The starting design is a 120-residue nanobody set against a GIY-YIG domain-containing protein from Terriglobia. Every effect on binding described here, like every structure, comes from computation and has not been measured.

The target sequence is: MPFEQITPRPFTAEGVHTYAPSVGGVYGISNAREWIYIGHTDNIRRALLDHFQDAGSDLMRKKPQGFVYEVCDELRCLSRQNRLVLEYEPACNRRSHGDR

The starting nanobody is: QVQLQESGGGLVQPGGSLRLSCAASGSPIGYFAVGWYRQDPGKGRELVALIETDGDTWYAGSVKGRFTISRDNAKNTVYLEMSSLKPEDTAVYYCNAQEEGEYEDRPSFWGQGTQVTVSS

Backbone model:
């Protein structure tokens, strides 16, 4: 089951502040070539902004360009993330757990 | 509808300090996520600091450890305390107040900007 909204928003601190809500959900990060990471969180905006704090991470080294998200409650987020990871096989999920 | 007015900008020497204020009227500032942006002429605006409605804060890497965002609900004001200022911090600084919500069409509001100049 793909993301319901597949048009990425700019993966910049400004884009995340503009578009990402401060509520729980799942999110996906991508560049023009691939899906990089899919996570779940109790705060989508905080989780996305936190990625900018580690410019040396495997995720950031892939030069992410865009993000998508879906709002969902905490109980459903893990199963939704797992299905999205199976669908997209993102490059960096082998090394990451969902942020909280 | 909230209205924002920045103040506290000015000319300062490298290594100096300034405190910017973003004074709100029309609504309590505590209902908004408030960000400080900065902009050089001809460039886009860069988010440098954010304070969420719950008080959680975020800083761009270029200013982390030097800038502090805070909120005083009694004065209906958000502050940006800037220390160890560098010539690279020279910009017009804007505050932005954004309503919470689950959807992308959340209203947001901008102040007029205040100039910070750090002369080398």
């Amino acid at each position: 089951m793909p993301f319901e909204q597949i048009t990425p928003r700019p993966f910049t601190a400004e884009g995340v502040h503009t578009y990402a809500p401060s509520v729980g959900g799942v999110y996906g990060i991508s560049n023009a070539r691939e899906w990089i990471y899919i996570g779940h969180t109790d705060n989508i905006r905080r989780a996305l902004l936190d990625h900018f704090q580690d410019a040396g991470s495997d995720l950031m080294r892939k030069k992410p360009q865009g993000f998508v998200y879906e709002v969902c409650d905490e109980l459903r987020c893990l199963s939704r993330q797992n299905r999205l990871v199976l669908e997209y096989e993102p490059a960096c999920n082998r090394r990451s757990h969902g942020d909280r | 509808q909230v209205q924002l007015q920045e103040s506290g900008g000015g000319l300062v020497q490298p290594g100096g300090s300034l405190r910017l204020s973003c004074a709100a009227s029309g609504s309590p500032i505590g209902y908004f996520a408030v960000g400080w942006y900065r902009q050089d002429p001809g460039k886009g605006r860069e988010l440098v600091a954010l304070i969420e409605t719950d008080g959680d804060t975020w800083y761009a890497g270029s200013v982390k450890g030097r800038f502090t965002i805070s909120r005083d609900n009694a004065k209906n004001t958000v502050y940006l305390e800037m220390s160890s200022l560098k010539p690279e911090d020279t910009a017009v600084y804007y505050c932005n107040a954004q309503e919470e919500g689950e959807y992308e069409d959340r209203p947001s509001f901008w102040g007029q900007g205040t100039q910070v100049t750090v002369s080398s």

Numbering runs sequentially along each chain, without an antibody scheme. The nanobody's framework residues Y37 and L47 lie against the target's helical E14 and H17. CDR2 reaches the helix bearing target R45, L49 and Q53, while CDR3 runs along target residues 17 to 23 and out to the strand bearing Y69 and V71. Each variant is compared with the template, the best design so far, and every replacement is in the nanobody.

What happens when CDR3 takes Q98->L, E104->I and R106->P together? The modelled interface deteriorates sharply, and no reliable placement emerges. Q98 hydrogen-bonded to target R45 and the H17 backbone, E104 formed a salt bridge with target R9, and R106 bonded to the backbone of target T18 and A20. Nonpolar side chains cannot make these bonds, though no single loss can be blamed.

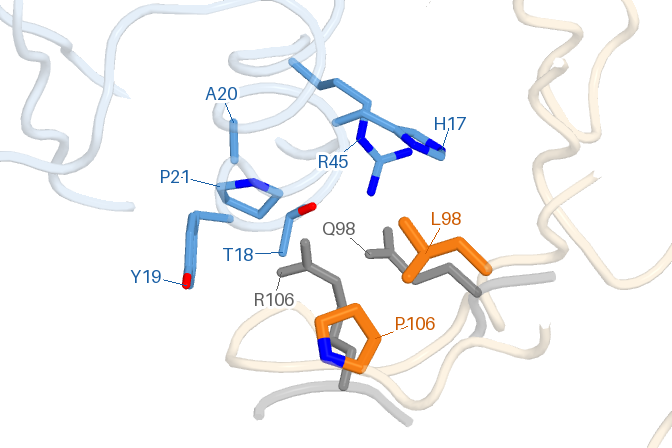
R106->P and Q98->L near target H17, T18, A20 and R45, with old side chains gray, new ones orange and target residues blue. Here and below, any dashes link polar atoms that lie close in one sampled model; the text goes by what most predictions agree on, which may be fewer bonds.

How does Y31->D and A33->V in CDR1, with R106->M, compare? This variant is more likely to bind, by the model, and becomes the template. Position 31 has no lasting contact either way, but valine rests against target R45, which alanine only grazed. Methionine gives up the arginine's hydrogen bonds and removes a positive charge near that same R45. Nanobody D105 also gains contact with target Y19, while E102 eases off target V71. Better packing or less repulsion could explain the gain.

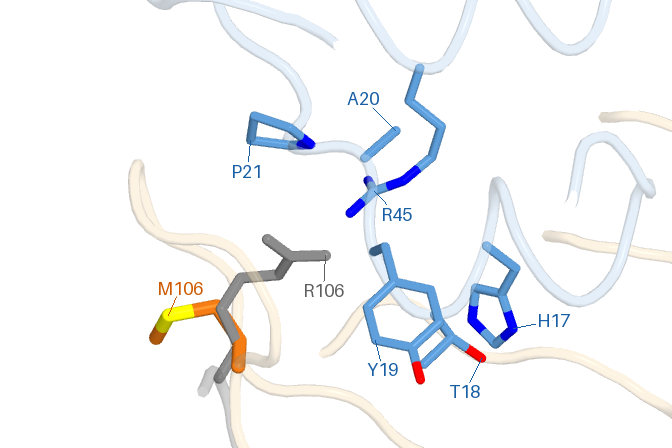
R106->M beside target residues H17 to P21 and R45.

What about Y59->L in CDR2? The modelled interface is essentially unchanged, and the template stays. Both residues make a backbone hydrogen bond to target Q53, which apparently does not need the aromatic ring.

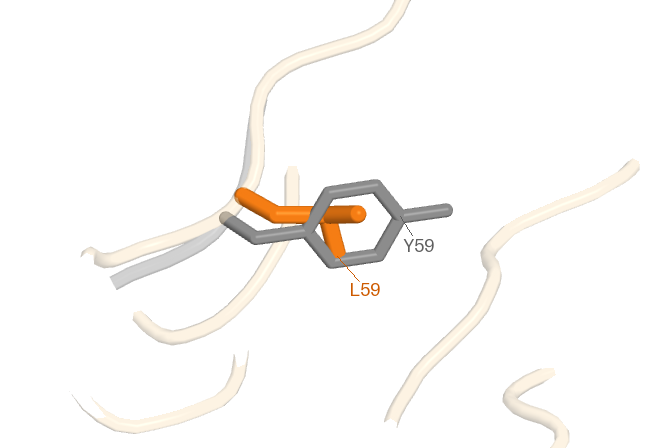
Y59->L, with no target residue close enough to be drawn.

Suppose G35->D in CDR1, L50->R in CDR2 and D105->R in CDR3 come together? They are predicted to destabilize the complex severely, leaving its arrangement uncertain. G35 had no steady contact, L50 lay against target H17, and D105 against target Y19. New charges may be hard to accommodate around H17, but the three effects cannot be separated.

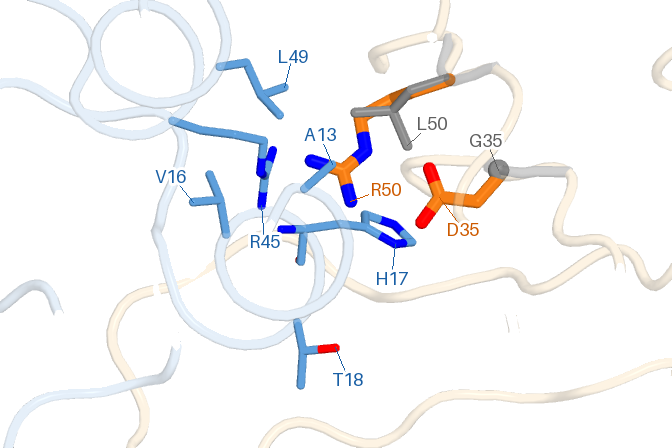
L50->R and G35->D laid onto the template's pose, near target A13, H17, R45 and L49.

And L50->V with Q98->E and D105->T? By the model, binding becomes far less likely, with no dependable docking. Valine shortens the side chain touching target H17, and threonine alters the one touching target Y19. Q98 was bonding to the backbone of target H17 and T18, and glutamate cannot donate hydrogen bonds as its amide can. Any of these might contribute.

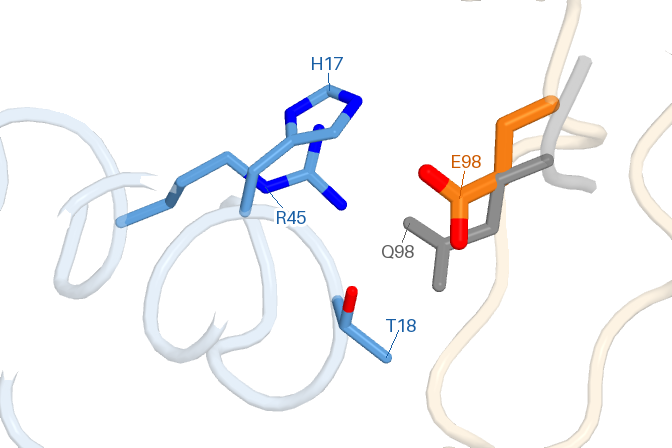
Q98->E beside target H17, T18 and R45.

What does E102->F do alone in CDR3? The modelled interface deteriorates greatly, and the nanobody finds no settled position. E102 only brushed target P21, V23 and V71. Although these neighbors are nonpolar, a rigid ring may not suit this part of the loop.

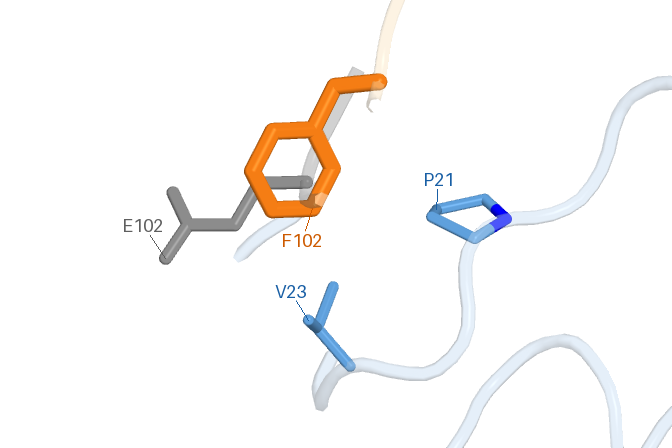
E102->F beside target P21 and V23.

How does W58->Y in CDR2 fare? It is predicted to destabilize the complex strongly, and the model cannot place the partners with assurance. Tryptophan nestled against target A13 and L49 and hydrogen-bonded to the L49 backbone. Tyrosine has a smaller ring and carries its donor elsewhere, so it probably cannot do both jobs.

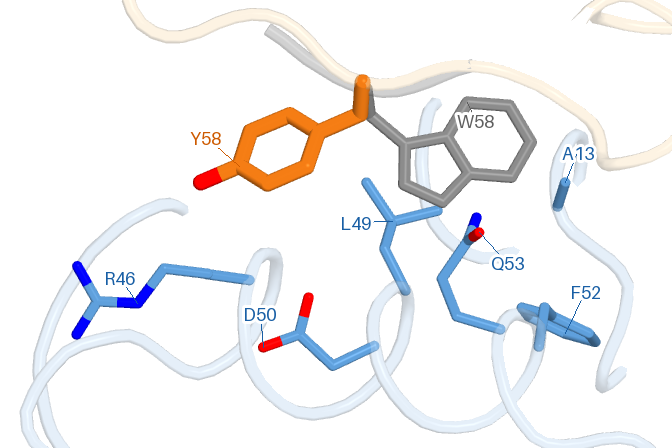
W58->Y laid onto the template's pose, near target A13, L49, F52 and Q53.

What of W58->F at the same position? This variant too is far less likely to bind, by the model, and has no trustworthy docking. Phenylalanine offers less surface to target A13 and L49 and no side-chain donor. Aromatic character alone seems insufficient.

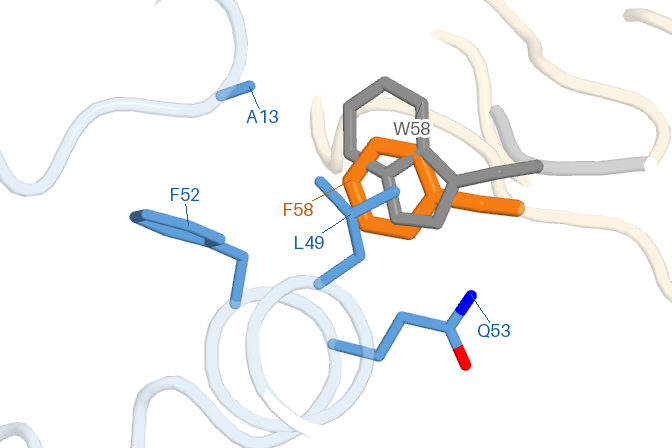
W58->F beside target A13, L49, F52 and Q53.

What follows from E52->I in CDR2, with G101->N and Y103->N in CDR3? The modelled interface deteriorates drastically, leaving the binding geometry unresolved. Isoleucine cannot keep E52's salt bridge with target R45, a plausible cause. However, G101, which skimmed target P21 and S22, changes too, as does Y103, which had no regular partner.

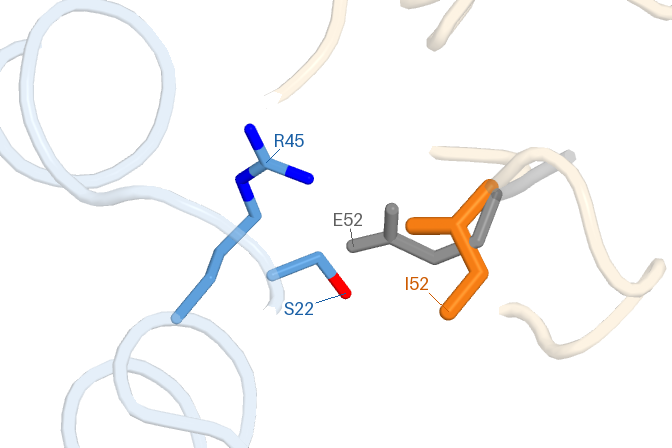
E52->I laid onto the template's pose, beside target S22 and R45.

Does the extra methylene of D105->E matter? It is predicted to stabilize the complex, and the variant becomes the template. Aspartate touched target Y19, and glutamate, with the same charge, reaches target T18 as well. That reach may help, though the contact need not be the cause.

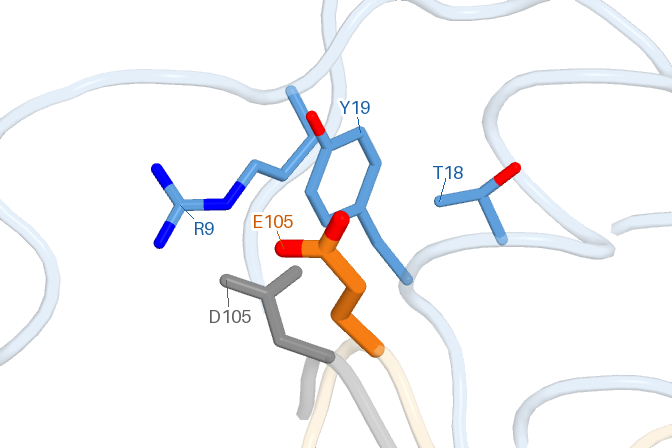
D105->E near target R9, T18 and Y19.

Then what does E105->T do? Binding is about as likely as before, by the model, so glutamate stays. Threonine holds no steady contact, and nanobody E104 also loses its contact with target Y19. The packing at position 105 therefore seems dispensable, and it does not readily explain glutamate's advantage over aspartate.

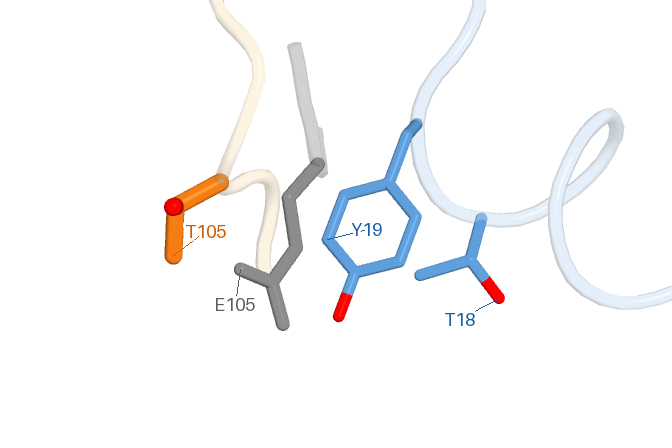
E105->T beside target T18 and Y19.

Where does Y103->G in CDR3 lead? The modelled interface improves, and glycine joins the template. Tyrosine had no consistent partner, and glycine only just reaches target P21. So little contact suggests an indirect benefit, perhaps a backbone freer to bend between nanobody E102 and E104.

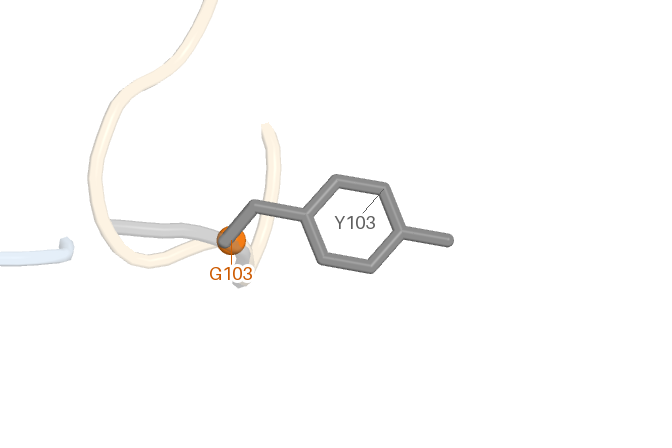
Y103->G, with no target residue near enough to be shown.

What is the effect of F32->L in CDR1? The variant is more likely to bind, by the model, and is carried forward. Neither side chain engages the target steadily, yet CDR3 shifts its contacts. E104 gains a backbone hydrogen bond to target Y69 and M106 settles against target P21, while E105 leaves target T18. The smaller leucine may let CDR3 sit differently.

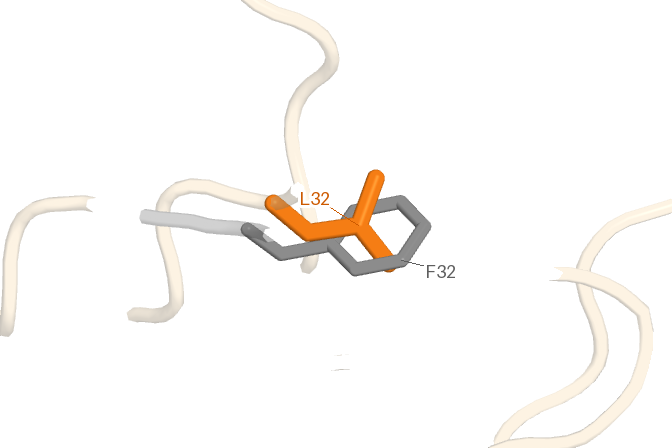
F32->L, with no target residue within drawing distance.

How do V33->I, G101->S and E102->H act together? They are predicted to destabilize the complex substantially. Isoleucine, like valine, grazes target H17 and R45. Serine skims target P21 to V23, and histidine only brushes V23, on which glutamate rested. Nanobody G103 gains a backbone bond to target Y69, and E105 takes over the salt bridge to target R9 from E104. Meanwhile E52 loses its hydrogen bond to target S22, and Q98 its bond to target R45. These losses may outweigh the gains.

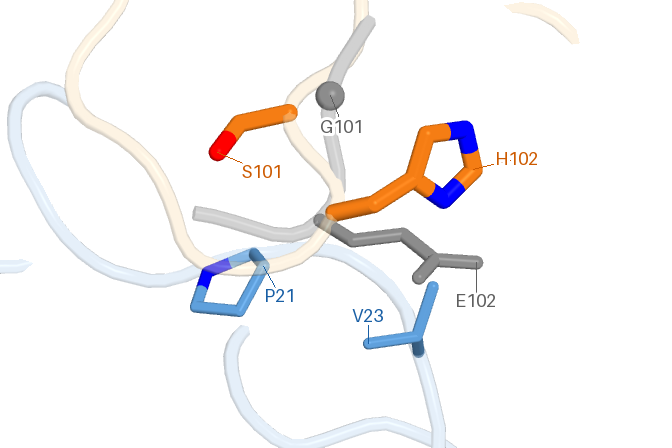
E102->H and G101->S beside target P21 and V23.

What happens with W58->K? The modelled interface deteriorates steeply, and no clear docking remains. Lysine can donate hydrogen bonds, but its flexible, charged chain is probably a poor substitute for a broad ring against target A13 and L49.

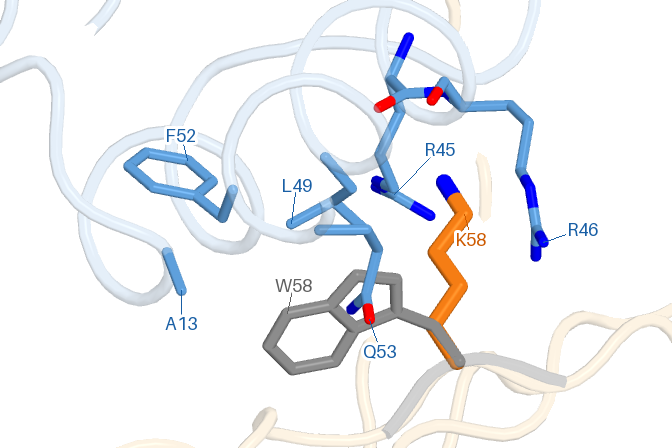
W58->K laid onto the template's pose, near target A13, R45, R46 and L49.

And W58->Y, now on the updated template? Again the variant is much less likely to bind, by the model, and its placement is doubtful. The intervening replacements do not appear to lessen the reliance on tryptophan's packing and its bond to the target L49 backbone.

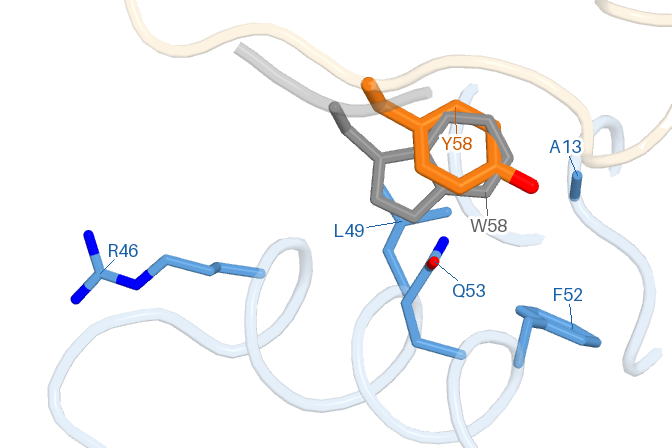
W58->Y beside target A13, R46, L49, F52 and Q53.

What comes of T57->Y in CDR2, with N96->W and E104->L in CDR3? A large destabilization is predicted, with no convincing arrangement of the complex. T57 made a backbone bond to target R46, N96 lay against target H17, and E104 engaged target R9 and Y69. Leucine forfeits the salt bridge to R9 and tryptophan may crowd H17, but neither is tested alone.

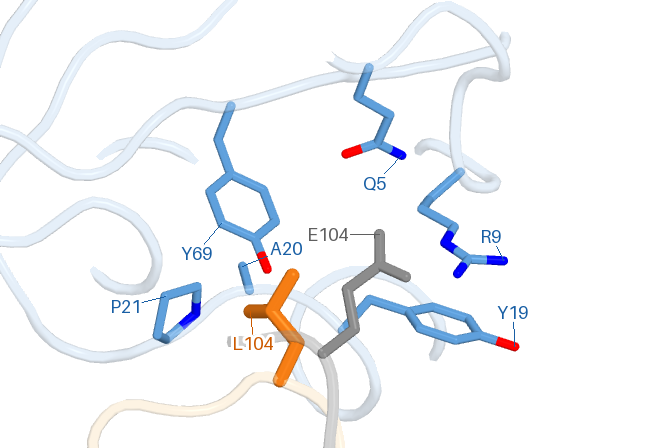
E104->L laid onto the template's pose, near target R9, Y19, P21 and Y69.

What does Q98->I do by itself? The modelled interface deteriorates heavily. Isoleucine touches target H17 but cannot make glutamine's hydrogen bonds to that residue's backbone and to target R45. Nanobody E52 also loses its bond to target S22, and E104 its bonds to target R9 and Y69. The amide seems to hold a wider network in place, consistent with the earlier variants containing leucine or glutamate here.

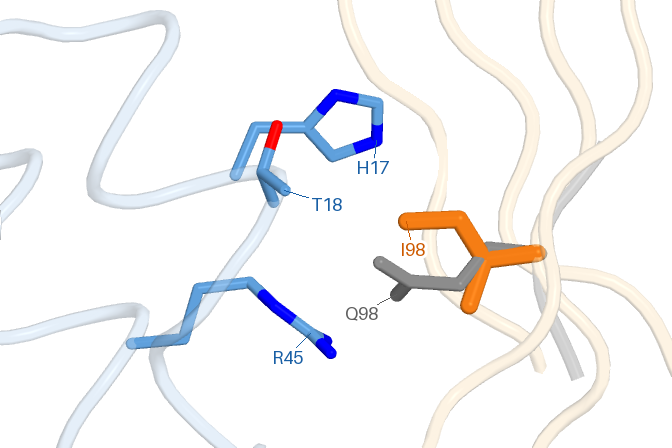
Q98->I beside target H17, T18 and R45.

How does G103->S compare? It makes binding less likely, by the model, so glycine stays. Glycine lightly touched target Y19, P21 and Y69, whereas serine keeps no steady contact. Nanobody E104 loses its backbone bond to target Y69, and M106 slips off target P21. Since glycine outperforms both serine and tyrosine, the loop may favor a turn that side chains hinder.

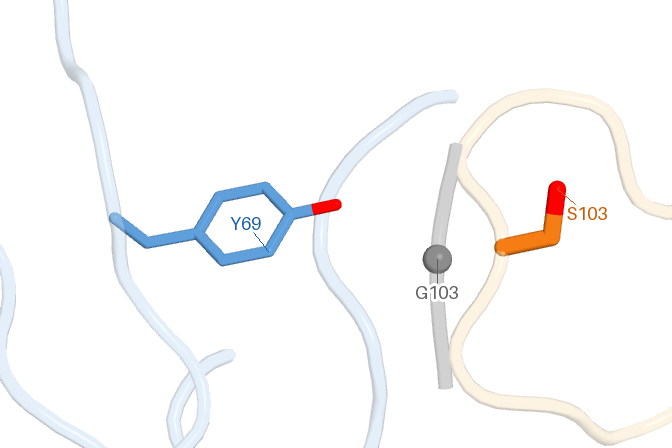
G103->S beside target Y69.

The best design carries Y31->D, F32->L, A33->V, Y103->G, D105->E and R106->M. By the model, it is far more likely to bind than the start, and its interface is predicted with confidence.

Its sequence is: QVQLQESGGGLVQPGGSLRLSCAASGSPIGDLVVGWYRQDPGKGRELVALIETDGDTWYAGSVKGRFTISRDNAKNTVYLEMSSLKPEDTAVYYCNAQEEGEGEEMPSFWGQGTQVTVSS

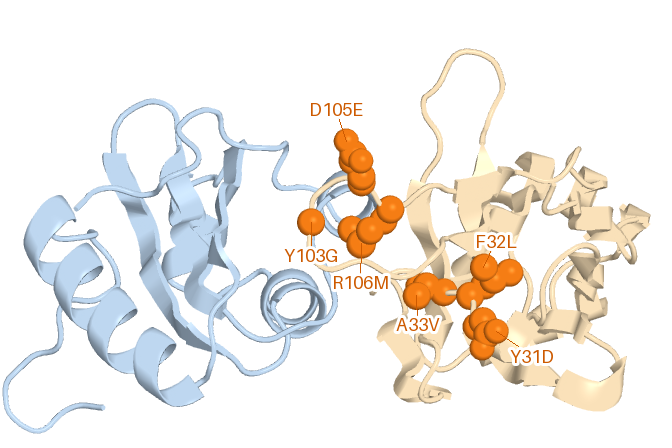
The whole final complex, with the target pale blue, the nanobody pale orange and the side chains that differ from the start as orange spheres.

For this target, the predictions favor tryptophan at nanobody position 58, covering target A13 and L49, and glutamine at 98, bonding to target H17 and R45. They favor keeping nanobody Y37, L47, L50 and N96 around target H17. Acidic side chains meet the target's arginines, with E52 at R45, D56 at R46 and E104 at R9, although none is tested alone. In CDR3, the preference is for E102 against target V23, glycine at 103 and, as part of a combined change, methionine at 106, which ends up along target Y19 to P21. Leucine at 32 appears to help indirectly, while 59 tolerates leucine and 105 threonine. The predictions argue against smaller rings or lysine at 58, phenylalanine at 102, a side chain at 103, and trading the hydrogen-bonding and salt-bridging residues at 52, 98 and 104 for nonpolar ones.